Engineer: The target is the ATP-dependent Clp protease adapter protein ClpS from Bacteroidota.

Target sequence: MIFYNSIKDYEDPKRQYEEEVLVLDDTDEVYKIVLHNDDIHTFDYVIDCLIEICKHTLEQAEQCTMLVHYKGKCTVKTGSLDLLKPMHEKLLSRELSSEIV

Starting minibinder: SHRELRRAIEAAMIFMDALPSASPEELRRLFEEARRKVEVLARESPEGQRVYRALEEVYRRKMAGESEASVQAAKDELFSAFLAYLKSIW

Folding the sequences together gives this model.
């Protein structure tokens, strides 16, 4: 689980603790895009989609594509829903089996 | 290279996916296709040689009639060898 801490200025320790708890309980929930194997698309097609849509490096896309095929699924991106939703929709438009979790 | 890796992975995965259902003749054809592409990696590095040996072991175990668990262990080693190769060119 990844925590984003945007508050770095010094403040009262008790007050800062309460604010960090509220921020973590706020709109900064961490979601994941999981890509599932479909046995339909070539490795090159999946790799190119991950680079284009999820901004993977070549190596990240190759590793994820290998994991999707061999293990059945792979987490390809993490982040806020605002970040992931357009990526997820593009992956679906490419007929890839994308899921936000 | 990454292009050579992509071609080798794709051919090897097609071969491995066919193991449960393909005839011995079709498995031989798919193995030879994968072998040709993996040979390119083997010329370049010890990691490529590991991929090559692991691919041969999957084929050998399947054609020798070894158990599904034995063949699966060889498939897992081939997958691990490909990951090690990718890391070596990362």
């Amino acid at each position: 689980m990844i925590f984003y801490n945007s508050i770095k200025d010094y403040e009262d320790p008790k007050r800062q603790y309460e604010e960090e708890v509220l921020v973590l309980d706020d709109t900064d929930e961490v979601y994941k895009i999981v890509l599932h194997n479909d046995d339909i698309h070539t490795f090159d097609y999946v790799i190119d989609c991950l680079i284009e849509i999820c901004k993977h490096t070549l190596e990240q896309a190759e590793q994820c594509t290998m994991l999707v095929h061999y293990k059945g699924k792979c987490t390809v991106k993490t982040g806020s829903l605002d970040l992931l939703k357009p990526m997820h929709e593009k992956l679906l438009s490419r007929e890839l089996s994308s899921e936000i979790v | 290279s990454h292009r050579e890796l992509r071609r080798a992975i794709e051919a090897a995965m097609i071969f491995m996916d066919a193991l449960p259902s393909a005839s011995p003749e079709e498995l031989r054809r798919l193995f030879e296709e994968a072998r040709r592409k993996v040979e390119v990696l083997a010329r370049e590095s010890p990691e490529g040689q590991r991929v090559y040996r692991a691919l041969e072991e999957v084929y050998r175990r399947k054609m020798a009639g070894e158990s599904e668990a034995s063949v699966q262990a060889a498939k897992d080693e081939l997958f691990s060898a490909f990951l090690a190769y990718l890391k070596s060119i990362w």

Analyst: All structures and binding effects discussed here are computed predictions, not laboratory measurements.

Engineer: Do the binder mutations M13K, V51L and W90Q improve complementarity with the target?

Analyst: No, predicted binding worsens sharply, and no reliable pose emerges. Beforehand, binder Met13 rests against the target's Phe43, His69 and Tyr70, and Trp90 against its Glu59 and Gln63, while Val51 has no steady contact. Making the two contacting side chains polar may be the cost.

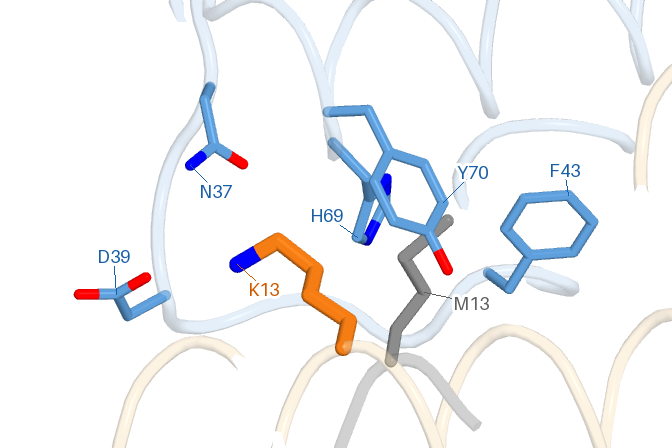
M13K, with the old side chain gray, the new one orange, and target residues including Phe43, His69 and Tyr70 blue. Here and below, any dashes link polar atoms that lie close in one sampled model; the text follows the consensus of the predictions, so the two can differ.

Engineer: What is the net effect of H2L, R7M and Q72R on the starting design?

Analyst: A large predicted loss, with no dependable pose. The mutations remove the binder's hydrogen bonds from His2 to target Glu62 and from Gln72 to target Tyr70, plus Arg7's salt bridge to target Asp44. Their effects cannot be separated.

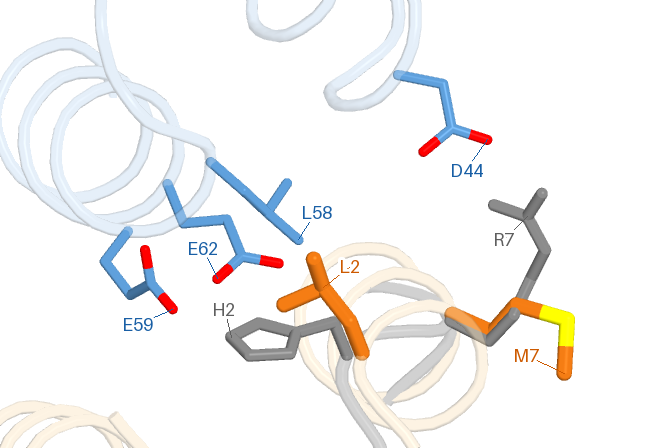
H2L and R7M laid onto the earlier pose, near target Asp44 and Glu62.

Engineer: If you tried R7Y alone, what would you anticipate?

Analyst: Essentially no change in predicted binding. Tyrosine gives up the salt bridge to target Asp44 and finds no steady partner, so that bridge appears dispensable. The starting design remains the running best.

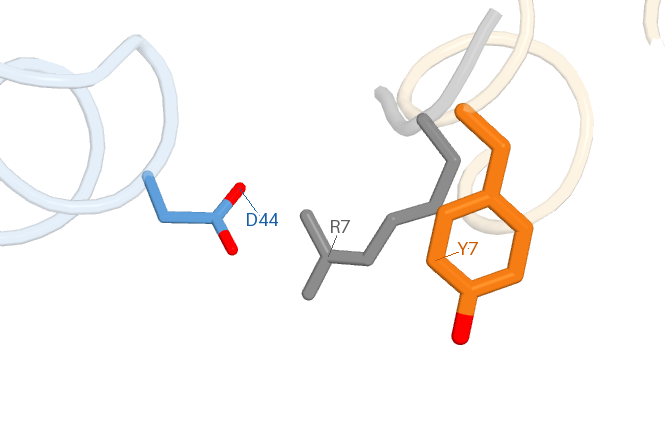
R7Y beside target Asp44.

Engineer: Does combining R7N, I9W and I89D favour binding or disfavour it?

Analyst: It strongly favours predicted binding, and this candidate becomes the running best. On binder helix 1, Trp9 keeps isoleucine's contacts with target Phe43 and Met66, reaches Tyr70 and hydrogen-bonds to His69. Binder Leu5 also meets target Met66, while Asn7 and Asp89 make no steady contact. An aromatic ring plausibly fills this patch better, though no mutation is isolated.

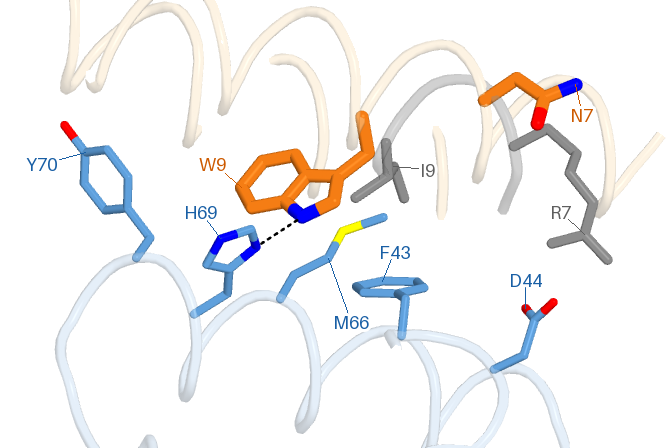
I9W and R7N with target Phe43, Asp44, Met66, His69 and Tyr70.

Engineer: Do R6A, E10D and L86V improve the fit?

Analyst: No, modelled binding is much worse, and the pose changes. Alanine loses binder Arg6's salt bridges to target Asp44 and Glu62 and its packing against Phe43 and Ile47. Binder Asp10 now pairs with target Lys32, and position 86 moves from target Glu59, Glu62 and Gln63 to Leu67 and Lys71. The arginine may help anchor the original orientation.

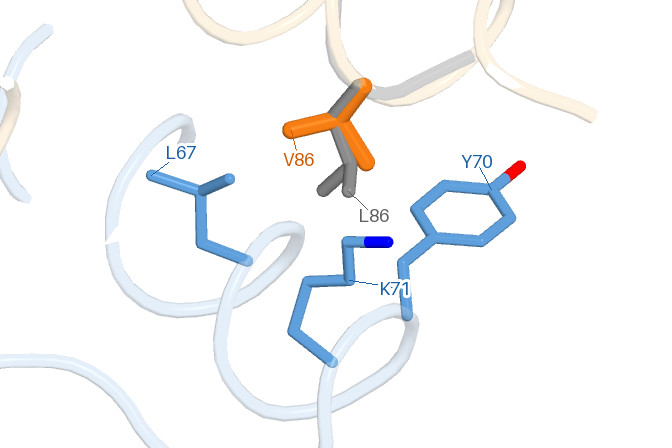
L86V near target Leu67, Tyr70 and Lys71, with the old binder laid onto the new pose.

Engineer: What is the net effect of giving the running best W9F, F79Y and S80E?

Analyst: A net predicted gain, so all three carry forward. Binder Phe9 still touches target Phe43, Met66 and His69. On helix 4, position 79 trades target Met66 and Leu67 for His69 while keeping Tyr70. That target tyrosine gains a hydrogen bond from binder Glu80 and packing from Asp76 and Leu83, but loses Met13, Met16 and Gln72. Helix 4 may hold it better, though credit cannot be divided.

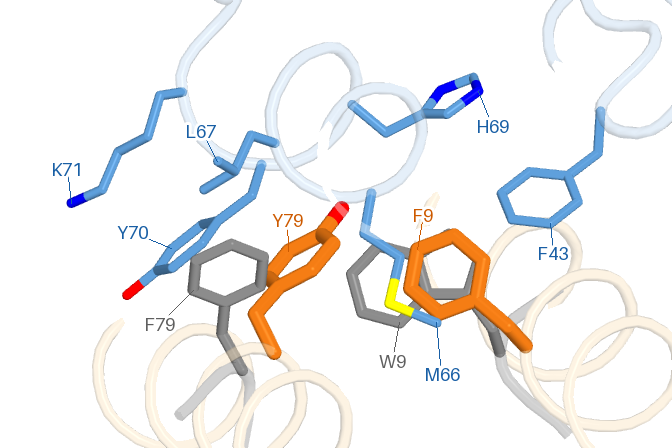
W9F and F79Y with target Phe43, Met66, His69 and Tyr70.

Engineer: What would you anticipate from E80R?

Analyst: A steep predicted decline, without a settled pose. Binder Glu80 lies against target Tyr70 and hydrogen-bonds to it. Arginine is longer and cannot accept that bond, which may explain the loss.

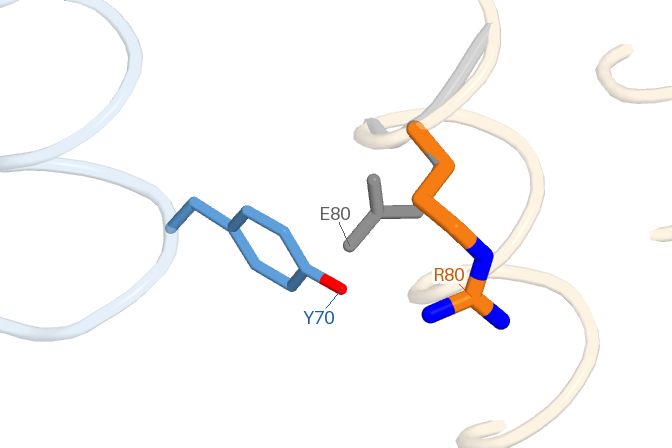
E80R laid onto the earlier pose beside target Tyr70.

Engineer: Does M13K alone favour binding or disfavour it?

Analyst: It strongly disfavours predicted binding. Lysine keeps methionine's contact with target His69, while binder Leu83 loses target Leu67. These contacts explain little, although partly burying a charge could be costly.

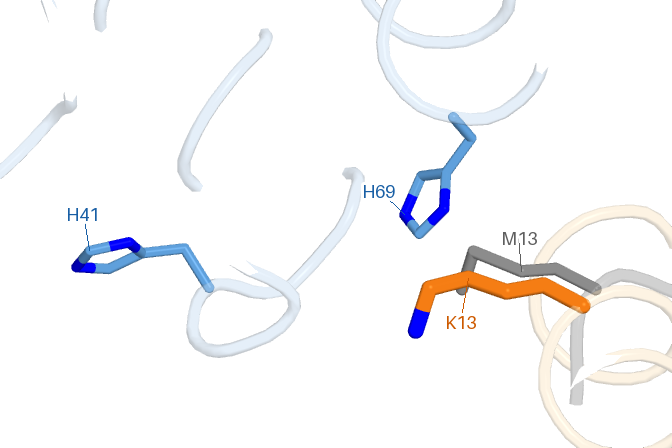
M13K with target His41 and His69.

Engineer: Does E80D improve complementarity?

Analyst: No, computed binding falls sharply, and the pose is uncertain. Aspartate keeps the charge but is one carbon shorter, suggesting that position 80 needs glutamate's reach toward target Tyr70.

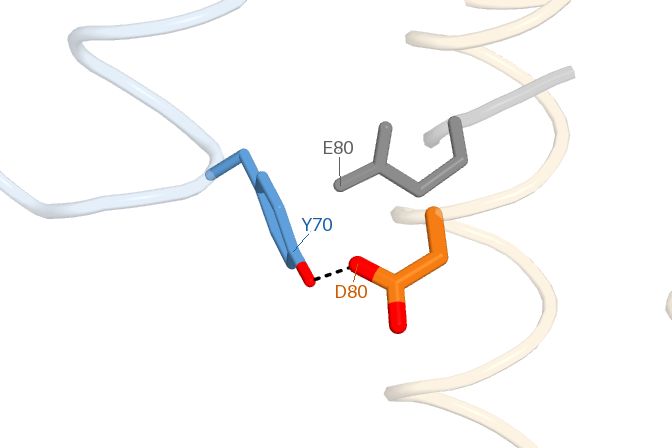
E80D beside target Tyr70.

Engineer: What is the net effect of H2Y, L5S and F9I?

Analyst: A large predicted loss, with no trustworthy placement. In the running best, His2 meets target Leu58, Glu59 and Glu62, while binder Leu5 and Phe9 both cover target Met66. Serine and isoleucine may thin that cover, but the bulkier tyrosine could also contribute.

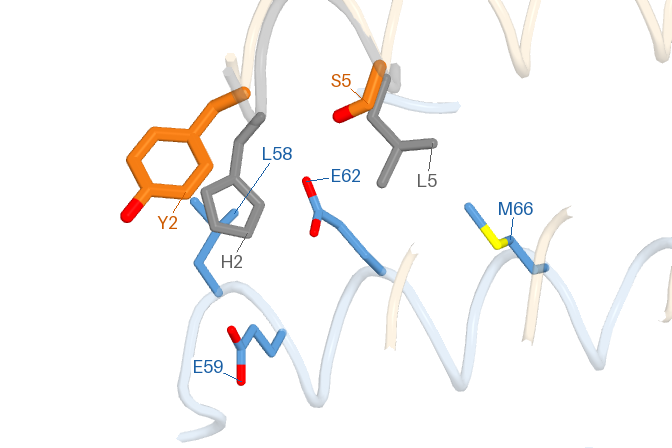
H2Y and L5S laid onto the earlier pose, near target Leu58, Glu59, Glu62 and Met66.

Engineer: What would you expect from F82V?

Analyst: A marked decline in predicted binding, with no reliable pose. Binder Phe82 only grazes target Met66, so the contacts do not explain it. The ring may support the binder's own helix packing.

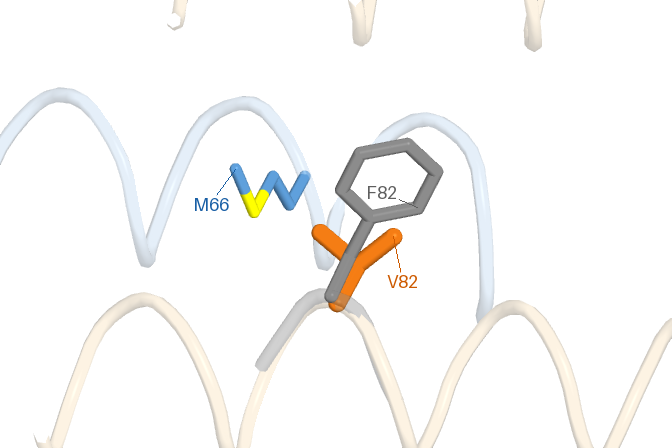
F82V laid onto the earlier pose near target Met66.

Engineer: Is D76I favourable or unfavourable?

Analyst: Very unfavourable in the prediction, which leaves the pose unresolved. Binder Asp76 sits against target Tyr70, and a branched, nonpolar replacement may fit that edge poorly.

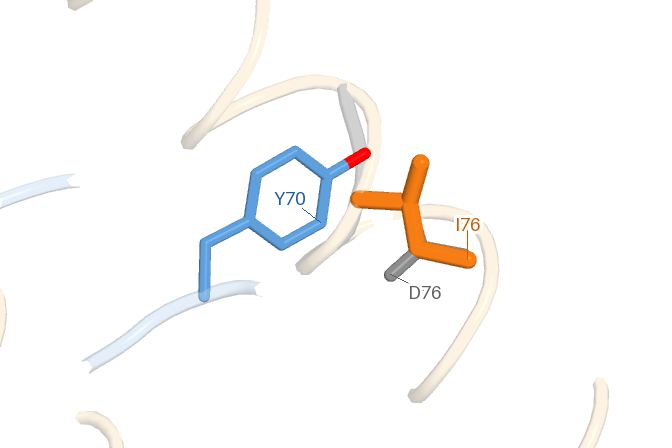
D76I laid onto the earlier pose beside target Tyr70.

Engineer: Does Y79M improve the fit at the interface?

Analyst: No, predicted binding worsens greatly. Methionine keeps target Tyr70 but trades His69 for Met66. Binder Met13 and Gln72 regain target Tyr70, yet Asp76's packing and Glu80's hydrogen bond to it disappear. The ring at 79 seems to help organise these neighbours.

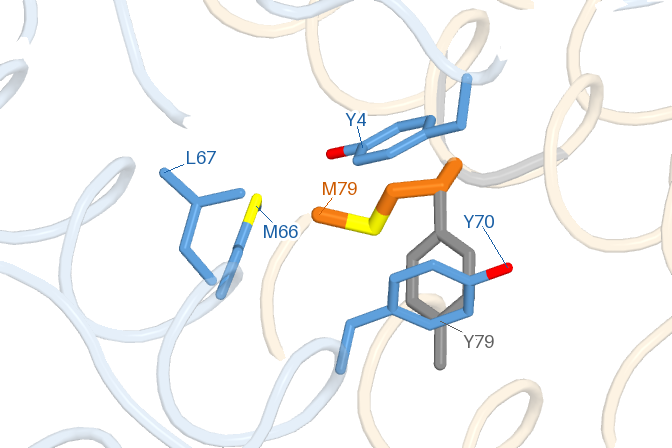
Y79M near target Met66, Leu67 and Tyr70, with the old binder laid onto the new pose.

Engineer: What is the net effect of L83R?

Analyst: A heavy predicted loss, with no convincing pose. Binder Leu83 nestles among target Met66, Leu67 and Tyr70, a largely nonpolar patch that probably cannot accommodate a long, charged side chain.

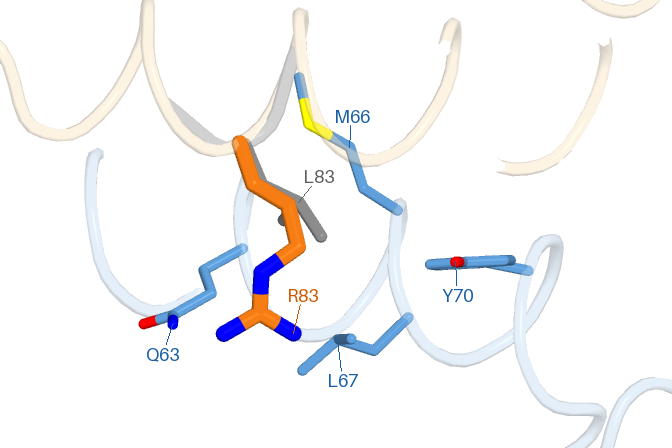
L83R laid onto the earlier pose, near target Met66, Leu67 and Tyr70.

Engineer: If you tried H2R, E80D and W90Q, what would you anticipate?

Analyst: Much weaker predicted binding. Binder Arg2 forms a salt bridge with target Glu62 but loses histidine's contacts with Leu58 and Glu59. Binder Asp80 only brushes target Tyr70, and position 90 has no steady contact before or after. Given its effect alone, E80D could account for the decline.

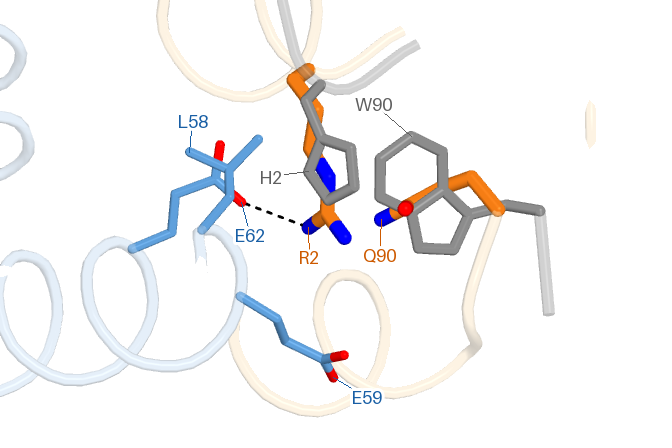
H2R and W90Q with target Leu58, Glu59 and Glu62.

Engineer: Do R6G, D76L and Y79F favour binding or disfavour it?

Analyst: They strongly disfavour modelled binding, leaving no clear pose. Glycine removes binder Arg6's salt bridges to target Asp44 and Glu62 and may loosen helix 1. The other mutations alter two partners of target Tyr70, so the cause is unresolved.

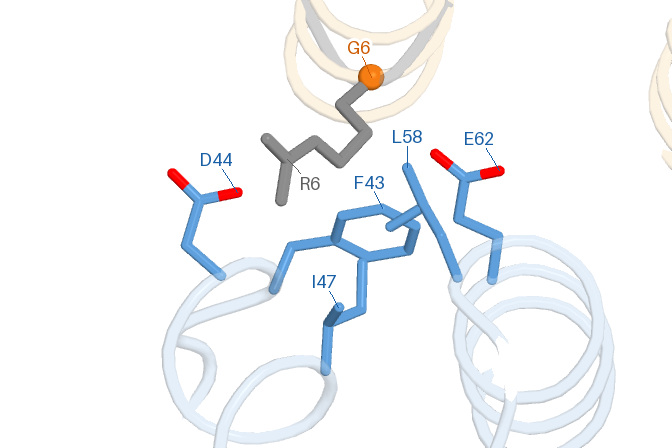
R6G laid onto the earlier pose, near target Phe43, Asp44, Ile47 and Glu62.

Engineer: Does D89I improve complementarity?

Analyst: Yes, predicted binding improves, making this candidate the running best. Neither residue at 89 steadily touches the target, but neighbouring binder Trp90 gains contact with target Gln63. The effect looks indirect, with the restored isoleucine perhaps steadying the end of helix 4.

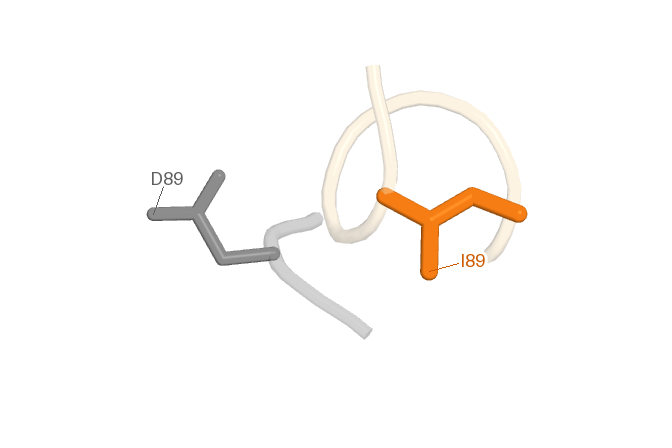
D89I, with the old binder laid onto the new pose.

Engineer: What is the net effect of R6Y, E10D and L86V?

Analyst: A large computed loss, with the placement in doubt. Tyrosine cannot keep binder Arg6's salt bridge to target Asp44, and Asp10 retains a negative charge where Glu10 lies near that same acid. Valine may also fall short of target Glu62, Gln63 and Met66, which binder Leu86 reaches.

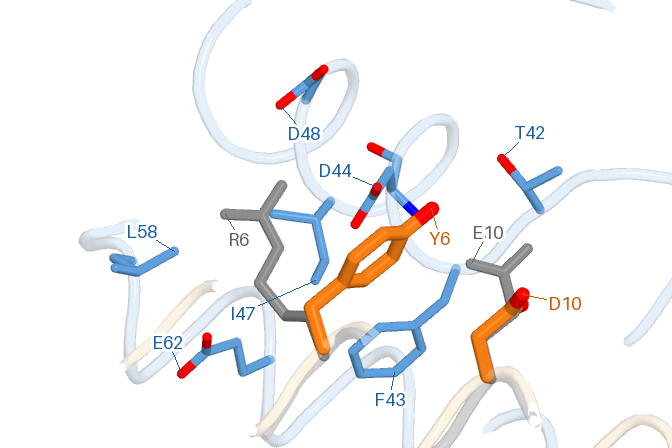
R6Y and E10D laid onto the earlier pose, near target Phe43, Asp44, Ile47 and Glu62.

Engineer: What would you anticipate from H2F, L5R and L86V?

Analyst: A sharp predicted decline, with no dependable pose. Phenylalanine cannot make binder His2's hydrogen bond to target Glu62, and both binder leucines being replaced touch target Met66. Every candidate containing L86V fares badly, but it never appears alone.

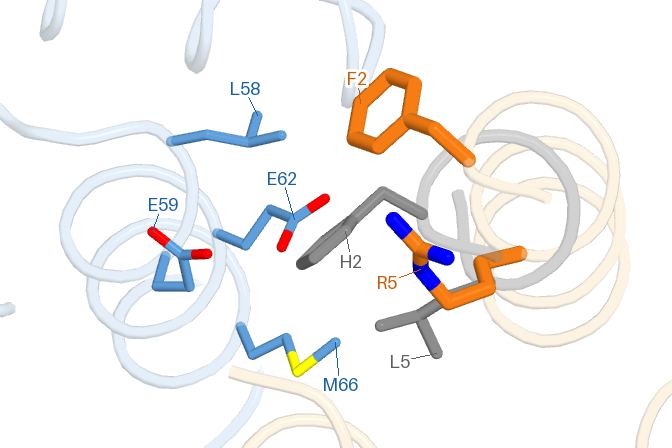
H2F and L5R laid onto the earlier pose, near target Leu58, Glu59, Glu62 and Met66.

Engineer: Which design is best overall?

Analyst: The D89I candidate, which differs from the start by R7N, I9F, F79Y and S80E. It is predicted to bind far better than the start, with a confidently modelled interface.

Final sequence: SHRELRNAFEAAMIFMDALPSASPEELRRLFEEARRKVEVLARESPEGQRVYRALEEVYRRKMAGESEASVQAAKDELYEAFLAYLKSIW

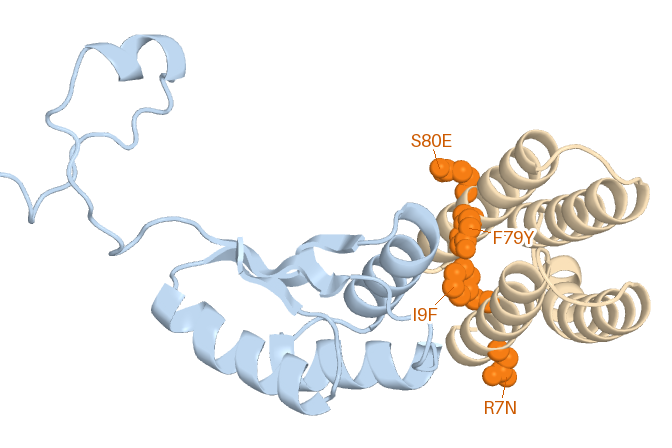
The final complex, with the target pale blue, the binder pale orange, and side chains that differ from the start as orange spheres.

Engineer: What does this target want from a binder?

Analyst: The predictions favour covering the target's Phe43, Met66, His69 and Tyr70 with two helices. On binder helix 1, that means an aromatic ring at 9, flanked by nonpolar Leu5 and Met13. Binder Arg6 and His2 supply polar partners for the acidic patch of target Asp44 and Glu62, though neither is tested alone.

On helix 4, they favour Asp76, an aromatic Tyr79 and the full reach of Glu80 around target Tyr70. Bulky nonpolar residues suit binder positions 82, 83 and 86, and isoleucine is preferred to aspartate at 89.

Binder position 7 appears tolerant. The changes to avoid, on these predictions, are positive charge at 13, 80 or 83, a shorter acid at 80, isoleucine at 76, and loss of the rings at 79 or 82.